Antibody substitutions against the ATP-cone domain of NrdR

An arginine stands out on a helix at the target site, offering a positively charged tip for pairing and a long aliphatic stem for packing. It belongs to the ATP-cone domain of the transcriptional repressor NrdR from Corynebacterium jeikeium, and the binder is an antibody Fv. Every structure and outcome here comes from computational prediction, and none from a binding experiment.

Target sequence: LLVVKRNGVTEEFSREKVIKGVRRACQGRDVSDDALKRLAHEVEQAVRVAHGSQVPANQIGLAILDPLRTLDEVAYLRFASVYKSFNCAED

Starting Fv: VH: QVQLVQSGAEVKKPGSSVKVSCKASGYTFTDYPMHWVRQAPGQGLEWIGVINPEVDATAYNQKFKGRATITADKSTSTAYMELSSLRSEDTAVYYCARAERTGDPLTAGFDVWGQGTLVTVSS VL: QIQLTQSPSSLSASVGDRVTITCSASSSIEDNYWYQQKPGKAPKAWIYKTSNLHSGVPSRFSGSGSGTDYTLTISSLQPEDFATYYCQQGDIVNPTFGGGTKVEIK

This is the structural model for those sequences.
Amino acid sequence: LLVVKRNGVTEEFSREKVIKGVRRACQGRDVSDDALKRLAHEVEQAVRVAHGSQVPANQIGLAILDPLRTLDEVAYLRFASVYKSFNCAED
Amino acid sequence: QVQLVQSGAEVKKPGSSVKVSCKASGYTFTDYPMHWVRQAPGQGLEWIGVINPEVDATAYNQKFKGRATITADKSTSTAYMELSSLRSEDTAVYYCARAERTGDPLTAGFDVWGQGTLVTVSS
Amino acid sequence: QIQLTQSPSSLSASVGDRVTITCSASSSIEDNYWYQQKPGKAPKAWIYKTSNLHSGVPSRFSGSGSGTDYTLTISSLQPEDFATYYCQQGDIVNPTFGGGTKVEIK
């Protein structure tokens, strides 16, 4: 699964970057690492179904919203304020 | 020019409800969370809640949970705060305030405030 | 949840004096924010992210702090600085405010 950046550069999808970004939104919440791993897996599968083997980078943040809403409503509210700038490929 | 313009002053009886509006202009309404803060006469600032109008997600101060309802209408760039079961201690100036835009999901200050709406609750 | 205690609650000082207002949090916070409010007016954003001045705020104002202890300082008080100053911790889903510090000019 490849992520296509705005500039046309591609890189592999990273569950770890999804987990890292979502973990910040979950700070102070009762959310386990296992729950974050399951969420990242769910996001990857949803992206594969919707986009196949390549996904525009801006769709990753959008794909996090629904699983995150189910996981924790506060984390969802927090992440929704920043999801457009979420970049799975950012350094 | 970024502006938040609130509805006019209201006088209410105990037990009734009030709905205050906050019309935003000069920026993309859905890009910024909108907060509600009140100030009783001679008192400090008290946070009521927040809405993220992009996704209609809300959070409330526990003190107002069950009585406060915050909503947004994207088509008119207007946020609303409704407070039910009013009491005399709800007499205050009610402000809407825009959260600053940051890349951090945890913290923000309020960079633009509405002019305030006086709500007076008396019999 | 996080309580902010401002000190003093009020003060009276002369033009030119150095004024320091403190804000103490009940537990560690990442950043604090300050607002200036004049009578009958809405609060104005004054200092963001602990030490950054909002546009139009005079350079005689400064903010500092970390952890639980934060300050707003006016290096040389001016007559237009009379106002009430509020600190805030900026948790976007549970922000809280200090009780305010009223600054009066002698």

Residues are numbered sequentially along each chain, without an antibody numbering scheme. Each variant is built on the baseline, meaning the best design so far, and compared with it.

1. The first variant has tyrosine in place of heavy-chain Gly103 and aspartate in place of heavy-chain Leu106, both in CDR-H3. The starting Fv cannot be placed reliably on the target, so their original contacts are unknown. The pair is predicted to impair binding. This variant has no dependable pose either, leaving the cause open.

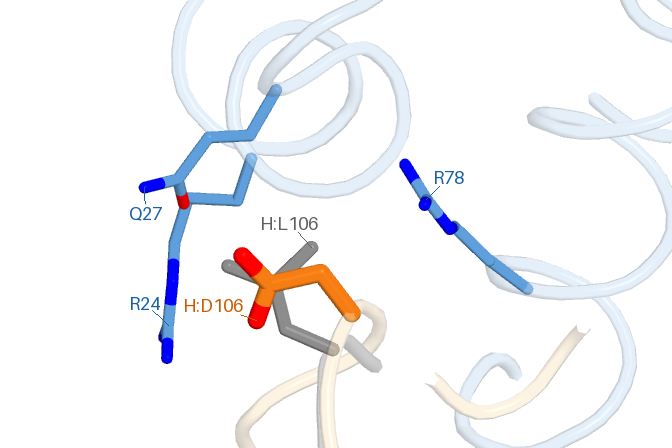
Aspartate in place of heavy-chain Leu106, with the old side chain gray, the new one orange and target Arg24, Gln27 and Arg78 blue. Dashes in these pictures mark polar contacts in a single prediction; the description keeps to bonds found in a majority of the models.

2. Alanine in place of heavy-chain Thr58 trims a CDR-H2 side chain whose partners are likewise unknown. The modelled interaction probably gets weaker. There is still no trustworthy interface to interpret, and the starting Fv remains the baseline.

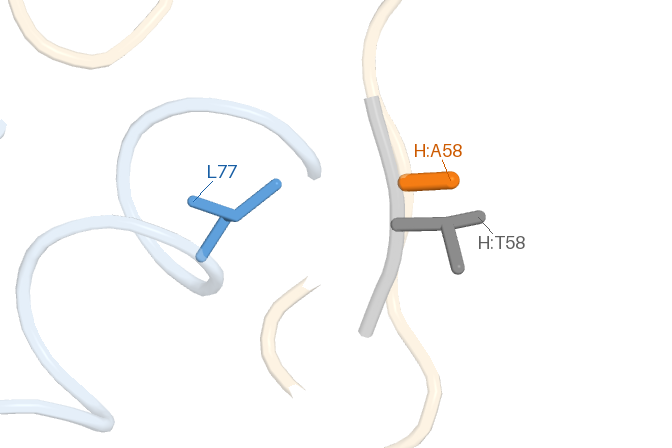
Alanine in place of heavy-chain Thr58, with target Leu77.

3. Phenylalanine in place of heavy-chain Glu54 exchanges a CDR-H2 acid, with no assignable contacts, for an aromatic ring. This is predicted to boost binding greatly, and the variant becomes the baseline. The Fv now takes a defined position, with the ring against target Leu62 and Tyr83. Covering that hydrophobic patch plausibly gives the loop an anchor.

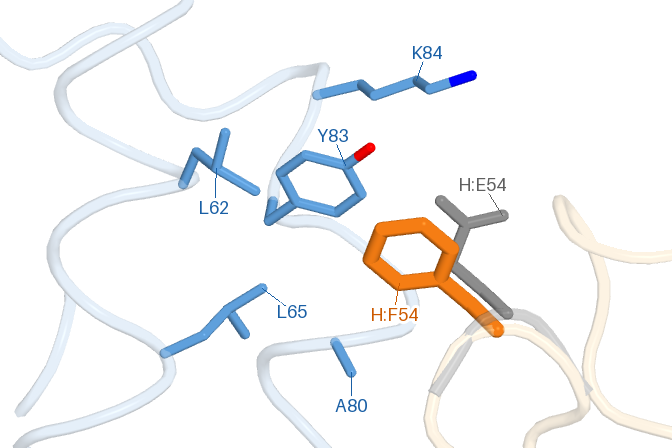
Phenylalanine in place of heavy-chain Glu54, with target Leu62, Leu65, Ala80, Tyr83 and Lys84.

4. Histidine in place of heavy-chain Asn52 comes with glutamate in place of heavy-chain Phe54. The asparagine rests on target Ala80 and hydrogen-bonds to the Leu77 backbone, while the ring covers target Leu62 and Tyr83. Predicted binding is essentially unchanged, so the baseline stays. Histidine lies against target Ala80 and Ser81 and bonds to the Ala80 backbone. Glutamate hydrogen-bonds to target Tyr83 and forms a salt bridge with Lys84. Only the histidine separates this variant from the starting Fv, so it appears to make an acid workable here.

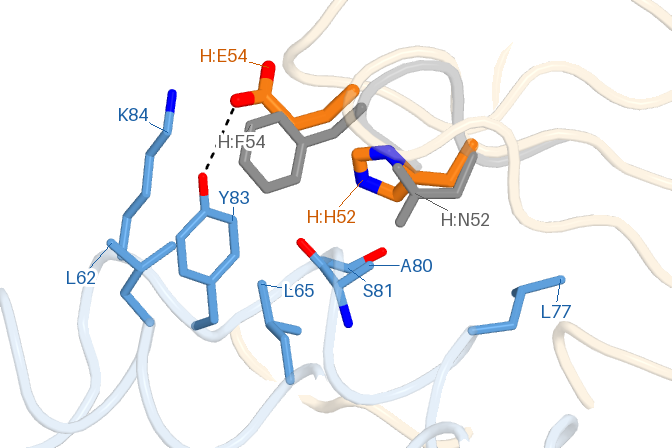
Histidine and glutamate in place of heavy-chain Asn52 and Phe54, with target Leu77, Ala80, Ser81, Tyr83 and Lys84.

5. Three acids enter the heavy chain: glutamate in place of Phe54, and aspartate in place of both Gly103 and Thr107. The ring contacts target Leu62 and Tyr83, the glycine grazes target Val82 and Ser85, and the threonine has no lasting partner. The modelled interaction gets much weaker, and the pose becomes uncertain. Removing the ring without supplying the histidine could account for this, though the CDR-H3 acids may contribute.

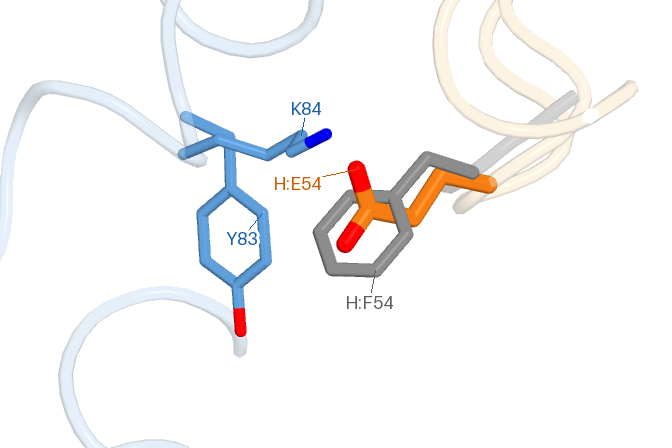
Glutamate in place of heavy-chain Phe54, with target Tyr83 and Lys84 and the old binder overlaid on the new pose.

6. Histidine in place of heavy-chain Asn52 is now paired with aspartate in place of heavy-chain Phe54. The outgoing asparagine touches target Leu77 and Ala80, and the ring touches target Leu62 and Tyr83. The pair is predicted to improve binding and is carried forward. Histidine sits on target Ala80 and Ser81, while aspartate hydrogen-bonds to target Tyr83 and lies along Lys84, forming a salt bridge. Some packing by heavy-chain Val55 and Ala57 is lost. Variant 4 differs only in having glutamate, so the shorter acid seems to fit better.

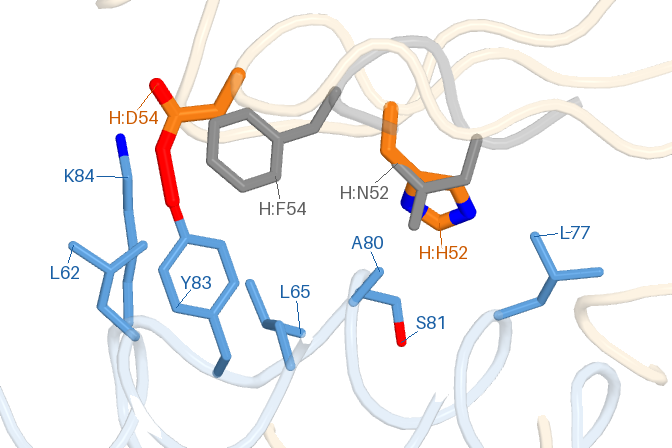
Histidine and aspartate in place of heavy-chain Asn52 and Phe54, with target Leu77, Ala80, Ser81, Tyr83 and Lys84.

7. Aspartate in place of heavy-chain Leu106 changes a side chain that nestles against target Arg24, Gln27 and Arg78. It is predicted to diminish binding sharply, and no reliable pose remains. An acid looks attractive beside two arginines, but this position probably needs a larger surface to lie along their side chains, which a short carboxylate cannot supply.

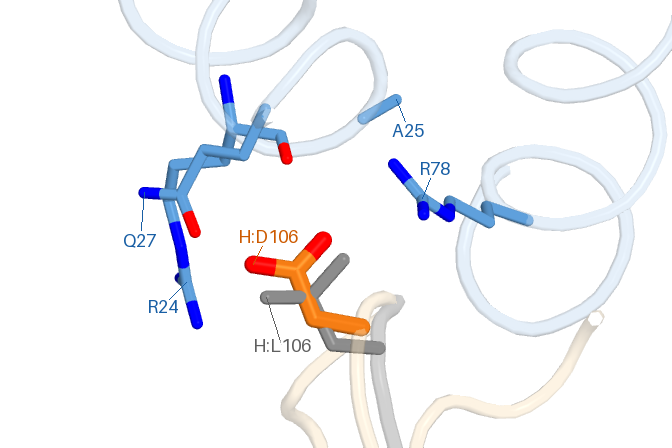
Aspartate in place of heavy-chain Leu106, with target Arg24, Ala25, Gln27 and Arg78.

8. This variant has phenylalanine in place of heavy-chain His52, tryptophan in place of heavy-chain Pro105 in CDR-H3, and serine in place of light-chain Ile92 in CDR-L3. On the target, the histidine touches Ala80 and Ser81, the proline Arg24, Ala25, Arg78 and Val82, and the isoleucine Arg78 and Ser81. The modelled interaction gets far weaker. Both new rings keep the old partners, and tryptophan adds a backbone hydrogen bond to target Ser81, but the new serine makes no persistent contact. Heavy-chain Asp54 also loses its hydrogen bond and salt bridge. These losses may matter, although no single substitution can be blamed.

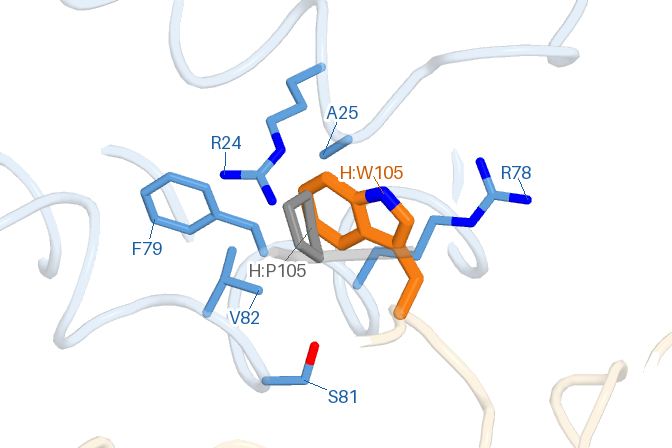
Tryptophan in place of heavy-chain Pro105, with target Arg24, Ala25, Arg78, Ser81 and Val82.

9. Tyrosine in place of heavy-chain Pro105 is tried alone, where the proline fits among target Arg24, Ala25, Arg78 and Val82. It is predicted to impair binding severely, and the Fv can no longer be placed with confidence. The aromatic ring is probably too large to sit there without disturbing the loop.

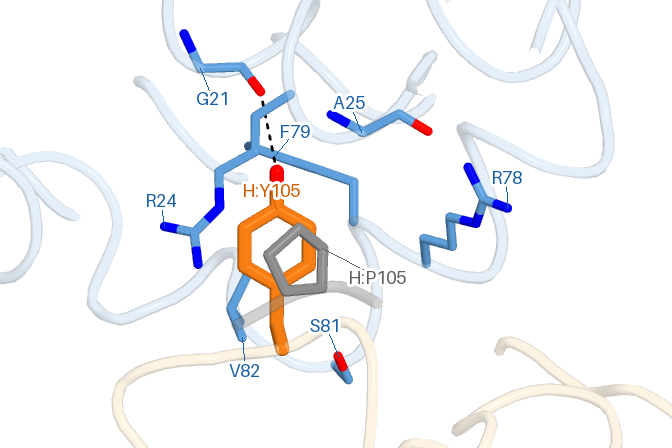
Tyrosine in place of heavy-chain Pro105, with target Gly21, Arg24, Ala25, Arg78 and Val82.

10. Leucine in place of heavy-chain Ala57 enlarges a CDR-H2 residue resting on target Tyr76. The modelled interaction becomes much weaker. Leucine reaches target Tyr76, Leu77 and Ala80, and light-chain Asp91 gains a salt bridge to target Arg78, while heavy-chain His52 comes off target Ser81. The contacts do not readily explain so large a drop, though the extra bulk may shift CDR-H2 on the helix.

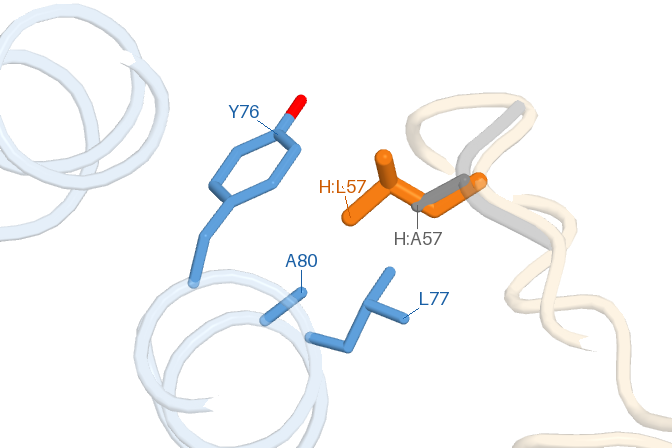
Leucine in place of heavy-chain Ala57, with target Tyr76, Leu77 and Ala80.

11. Asparagine in place of heavy-chain His52 is combined with isoleucine in place of heavy-chain Gly103 and glutamate in place of light-chain His54. The heavy-chain histidine lies on target Ala80 and Ser81, the glycine skims target Val82 and Ser85, and the light-chain histidine, in CDR-L2, has no regular contact. Together they are predicted to diminish binding greatly. Asparagine touches target Ala80 and bonds to its backbone but misses Ser81, while the other two positions gain nothing. Losing the heavy-chain histidine is a plausible cause, although this variant does not isolate it.

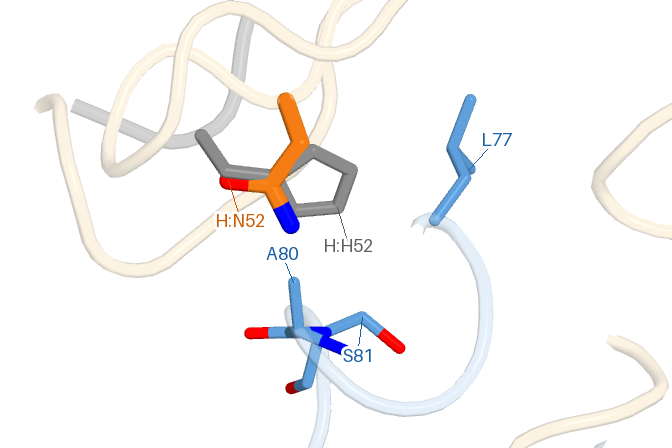
Asparagine in place of heavy-chain His52, with target Leu77, Ala80 and Ser81.

12. Serine in place of heavy-chain Asp104 alters the CDR-H3 residue that forms a salt bridge with target Arg24. The modelled interaction gets weaker. Serine only brushes target Arg24 and Val82, and the links from heavy-chain Asp54 to target Lys84 and from light-chain Glu30 to target Gln27 also disappear. The charge pair with target Arg24 probably helps hold the surrounding loops in register.

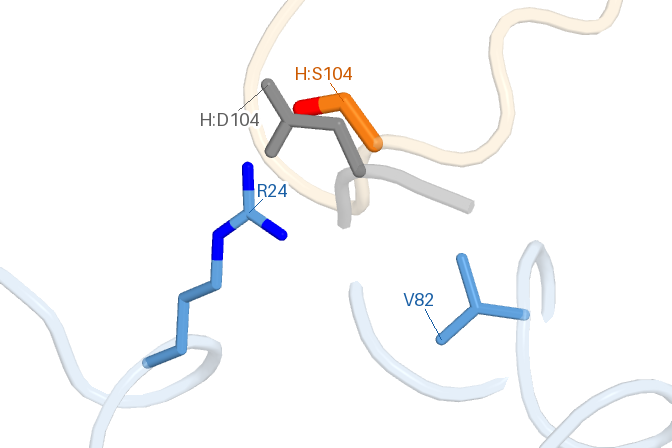
Serine in place of heavy-chain Asp104, with target Arg24 and Val82.

13. Leucine goes in place of both heavy-chain Val55, which touches target Tyr83, and heavy-chain Pro105, which touches target Arg24, Ala25, Arg78 and Val82. Predicted binding holds about level, and the baseline is retained. The CDR-H2 leucine spreads over target Leu65, Ala80 and Tyr83, perhaps offsetting the lost hydrogen bond from heavy-chain Asp54. The CDR-H3 leucine keeps the proline's partners, suggesting that another modest aliphatic side chain can serve there.

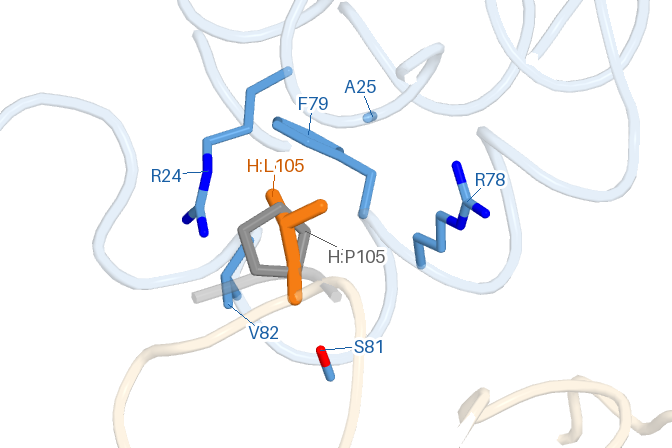
Leucine in place of heavy-chain Pro105, with target Arg24, Ala25, Arg78 and Val82.

14. Tyrosine goes in place of both heavy-chain Asp104, the charge partner of target Arg24, and heavy-chain Pro105, which sits among target Arg24, Ala25, Arg78 and Val82. The pair is predicted to impair binding. Heavy-chain Tyr104 bonds to the backbone of target Gly21 and lies across Gly21, Arg24, Phe79, Val82, Ser85 and Phe86, but heavy-chain Tyr105 merely grazes target Val82. The broad new surface apparently cannot repay the lost salt bridge and proline packing.

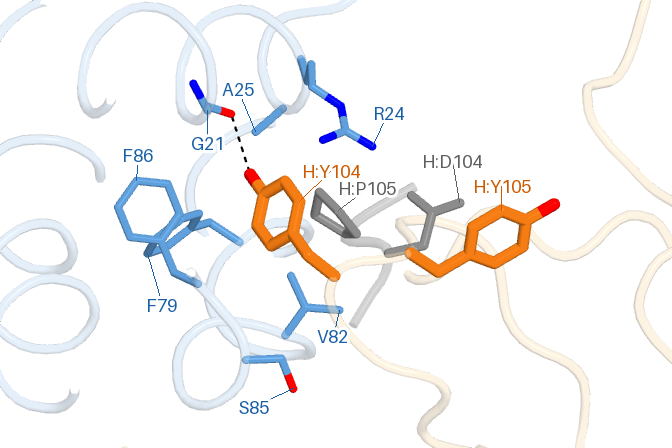
Tyrosines in place of heavy-chain Asp104 and Pro105, with target Gly21, Arg24, Phe79, Val82 and Phe86 and the old binder overlaid on the new pose.

15. The heavy chain takes tryptophan in place of Thr30 in CDR-H1, valine in place of Thr58 and tyrosine in place of Leu106. The first threonine makes a backbone hydrogen bond to target Lys84, the second just reaches target Leu77, and the leucine lies against target Arg24, Gln27 and Arg78. The modelled interaction gets slightly stronger, and all three substitutions join the baseline. Tyrosine keeps the leucine's partners, valine remains marginal, and tryptophan finds no stable contact. Heavy-chain His52 gains a hydrogen bond to target Ser81 and heavy-chain Val55 settles on target Tyr76 and Ala80, while heavy-chain Asp54 loses its salt bridge. The small gain cannot be assigned to any one substitution.

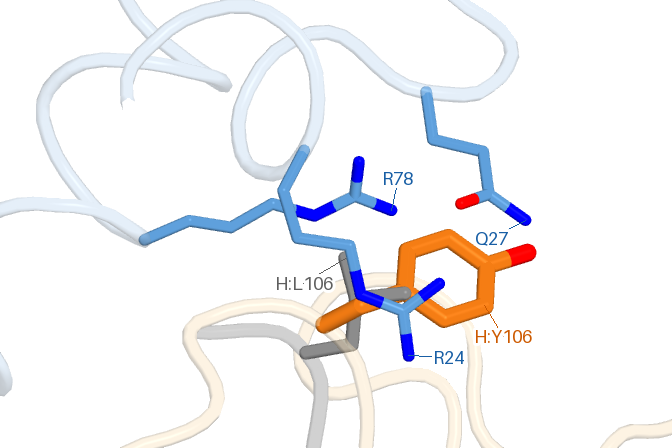
Tyrosine in place of heavy-chain Leu106, with target Arg24, Gln27 and Arg78.

16. Tryptophan in place of heavy-chain Pro105 is tried alone, with the proline still contacting target Arg24, Ala25, Arg78 and Val82. It is predicted to diminish binding heavily. The indole extends to target Gly21, Phe79 and Phe86 but leaves Arg78. Heavy-chain Asp54 regains its salt bridge, yet heavy-chain His52 loses its packing on target Ala80 and its hydrogen bond to Ser81. Making room for the large ring probably shifts the Fv enough to unseat CDR-H2.

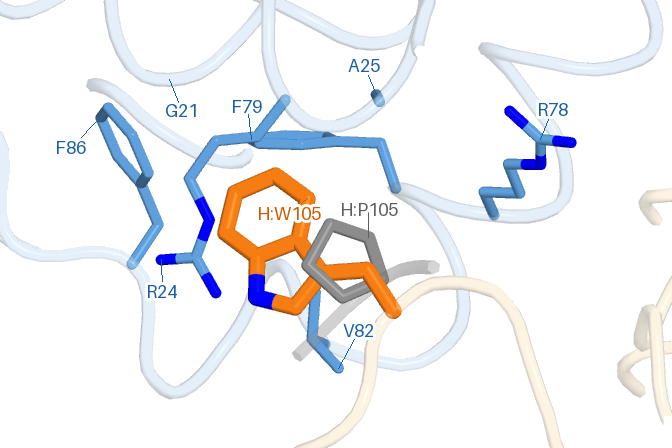
Tryptophan in place of heavy-chain Pro105, with target Gly21, Arg24, Arg78, Phe79, Val82 and Phe86.

The best design overall is variant 15, carrying heavy-chain Trp30, His52, Asp54, Val58 and Tyr106 with an unchanged light chain. Its predicted binding is far stronger than that of the starting Fv, and its interface is modelled with moderate confidence.

Final Fv: VH: QVQLVQSGAEVKKPGSSVKVSCKASGYTFWDYPMHWVRQAPGQGLEWIGVIHPDVDAVAYNQKFKGRATITADKSTSTAYMELSSLRSEDTAVYYCARAERTGDPYTAGFDVWGQGTLVTVSS VL: QIQLTQSPSSLSASVGDRVTITCSASSSIEDNYWYQQKPGKAPKAWIYKTSNLHSGVPSRFSGSGSGTDYTLTISSLQPEDFATYYCQQGDIVNPTFGGGTKVEIK

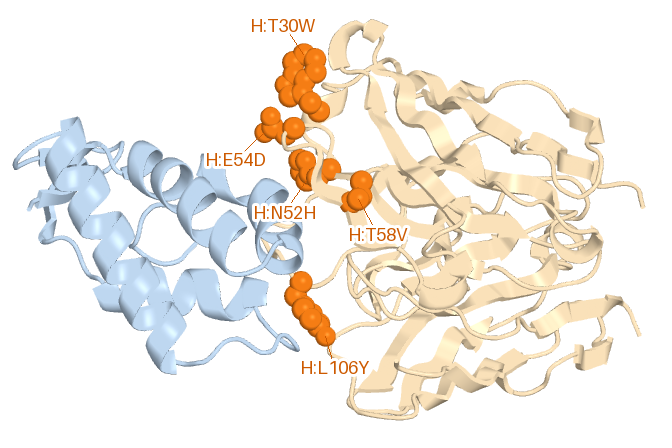
The whole final complex, with the target pale blue, the binder pale orange and side chains that differ from the start as orange spheres.

Along the target helix from Tyr76 to Lys84, the predictions favor a closely seated CDR-H2. Heavy-chain His52 lies over target Leu77, Ala80 and Ser81, paired with a short acid, heavy-chain Asp54, that bonds to target Tyr83. Phenylalanine is a less favored alternative to that acid, seen alongside heavy-chain Asn52. Heavy-chain Val50, Val55 and Ala57 supply small hydrophobic contacts, and heavy-chain Asp31 pairs with target Lys84.

Around target Arg24 and Arg78, the predictions favor uncharged packing bordered by acids. Heavy-chain position 105 suits proline and appears to tolerate leucine, position 106 suits leucine or tyrosine, and light-chain Val93 rests on target Val74 and Arg78. Heavy-chain Asp104 and light-chain Glu30 pair with target Arg24, and light-chain Asp91 with target Arg78. In the heavy chain, the models argue against aromatic rings at 105, aspartate at 106, leucine at 57 and removal of the acid at 104, even when the replacement touches more of the target.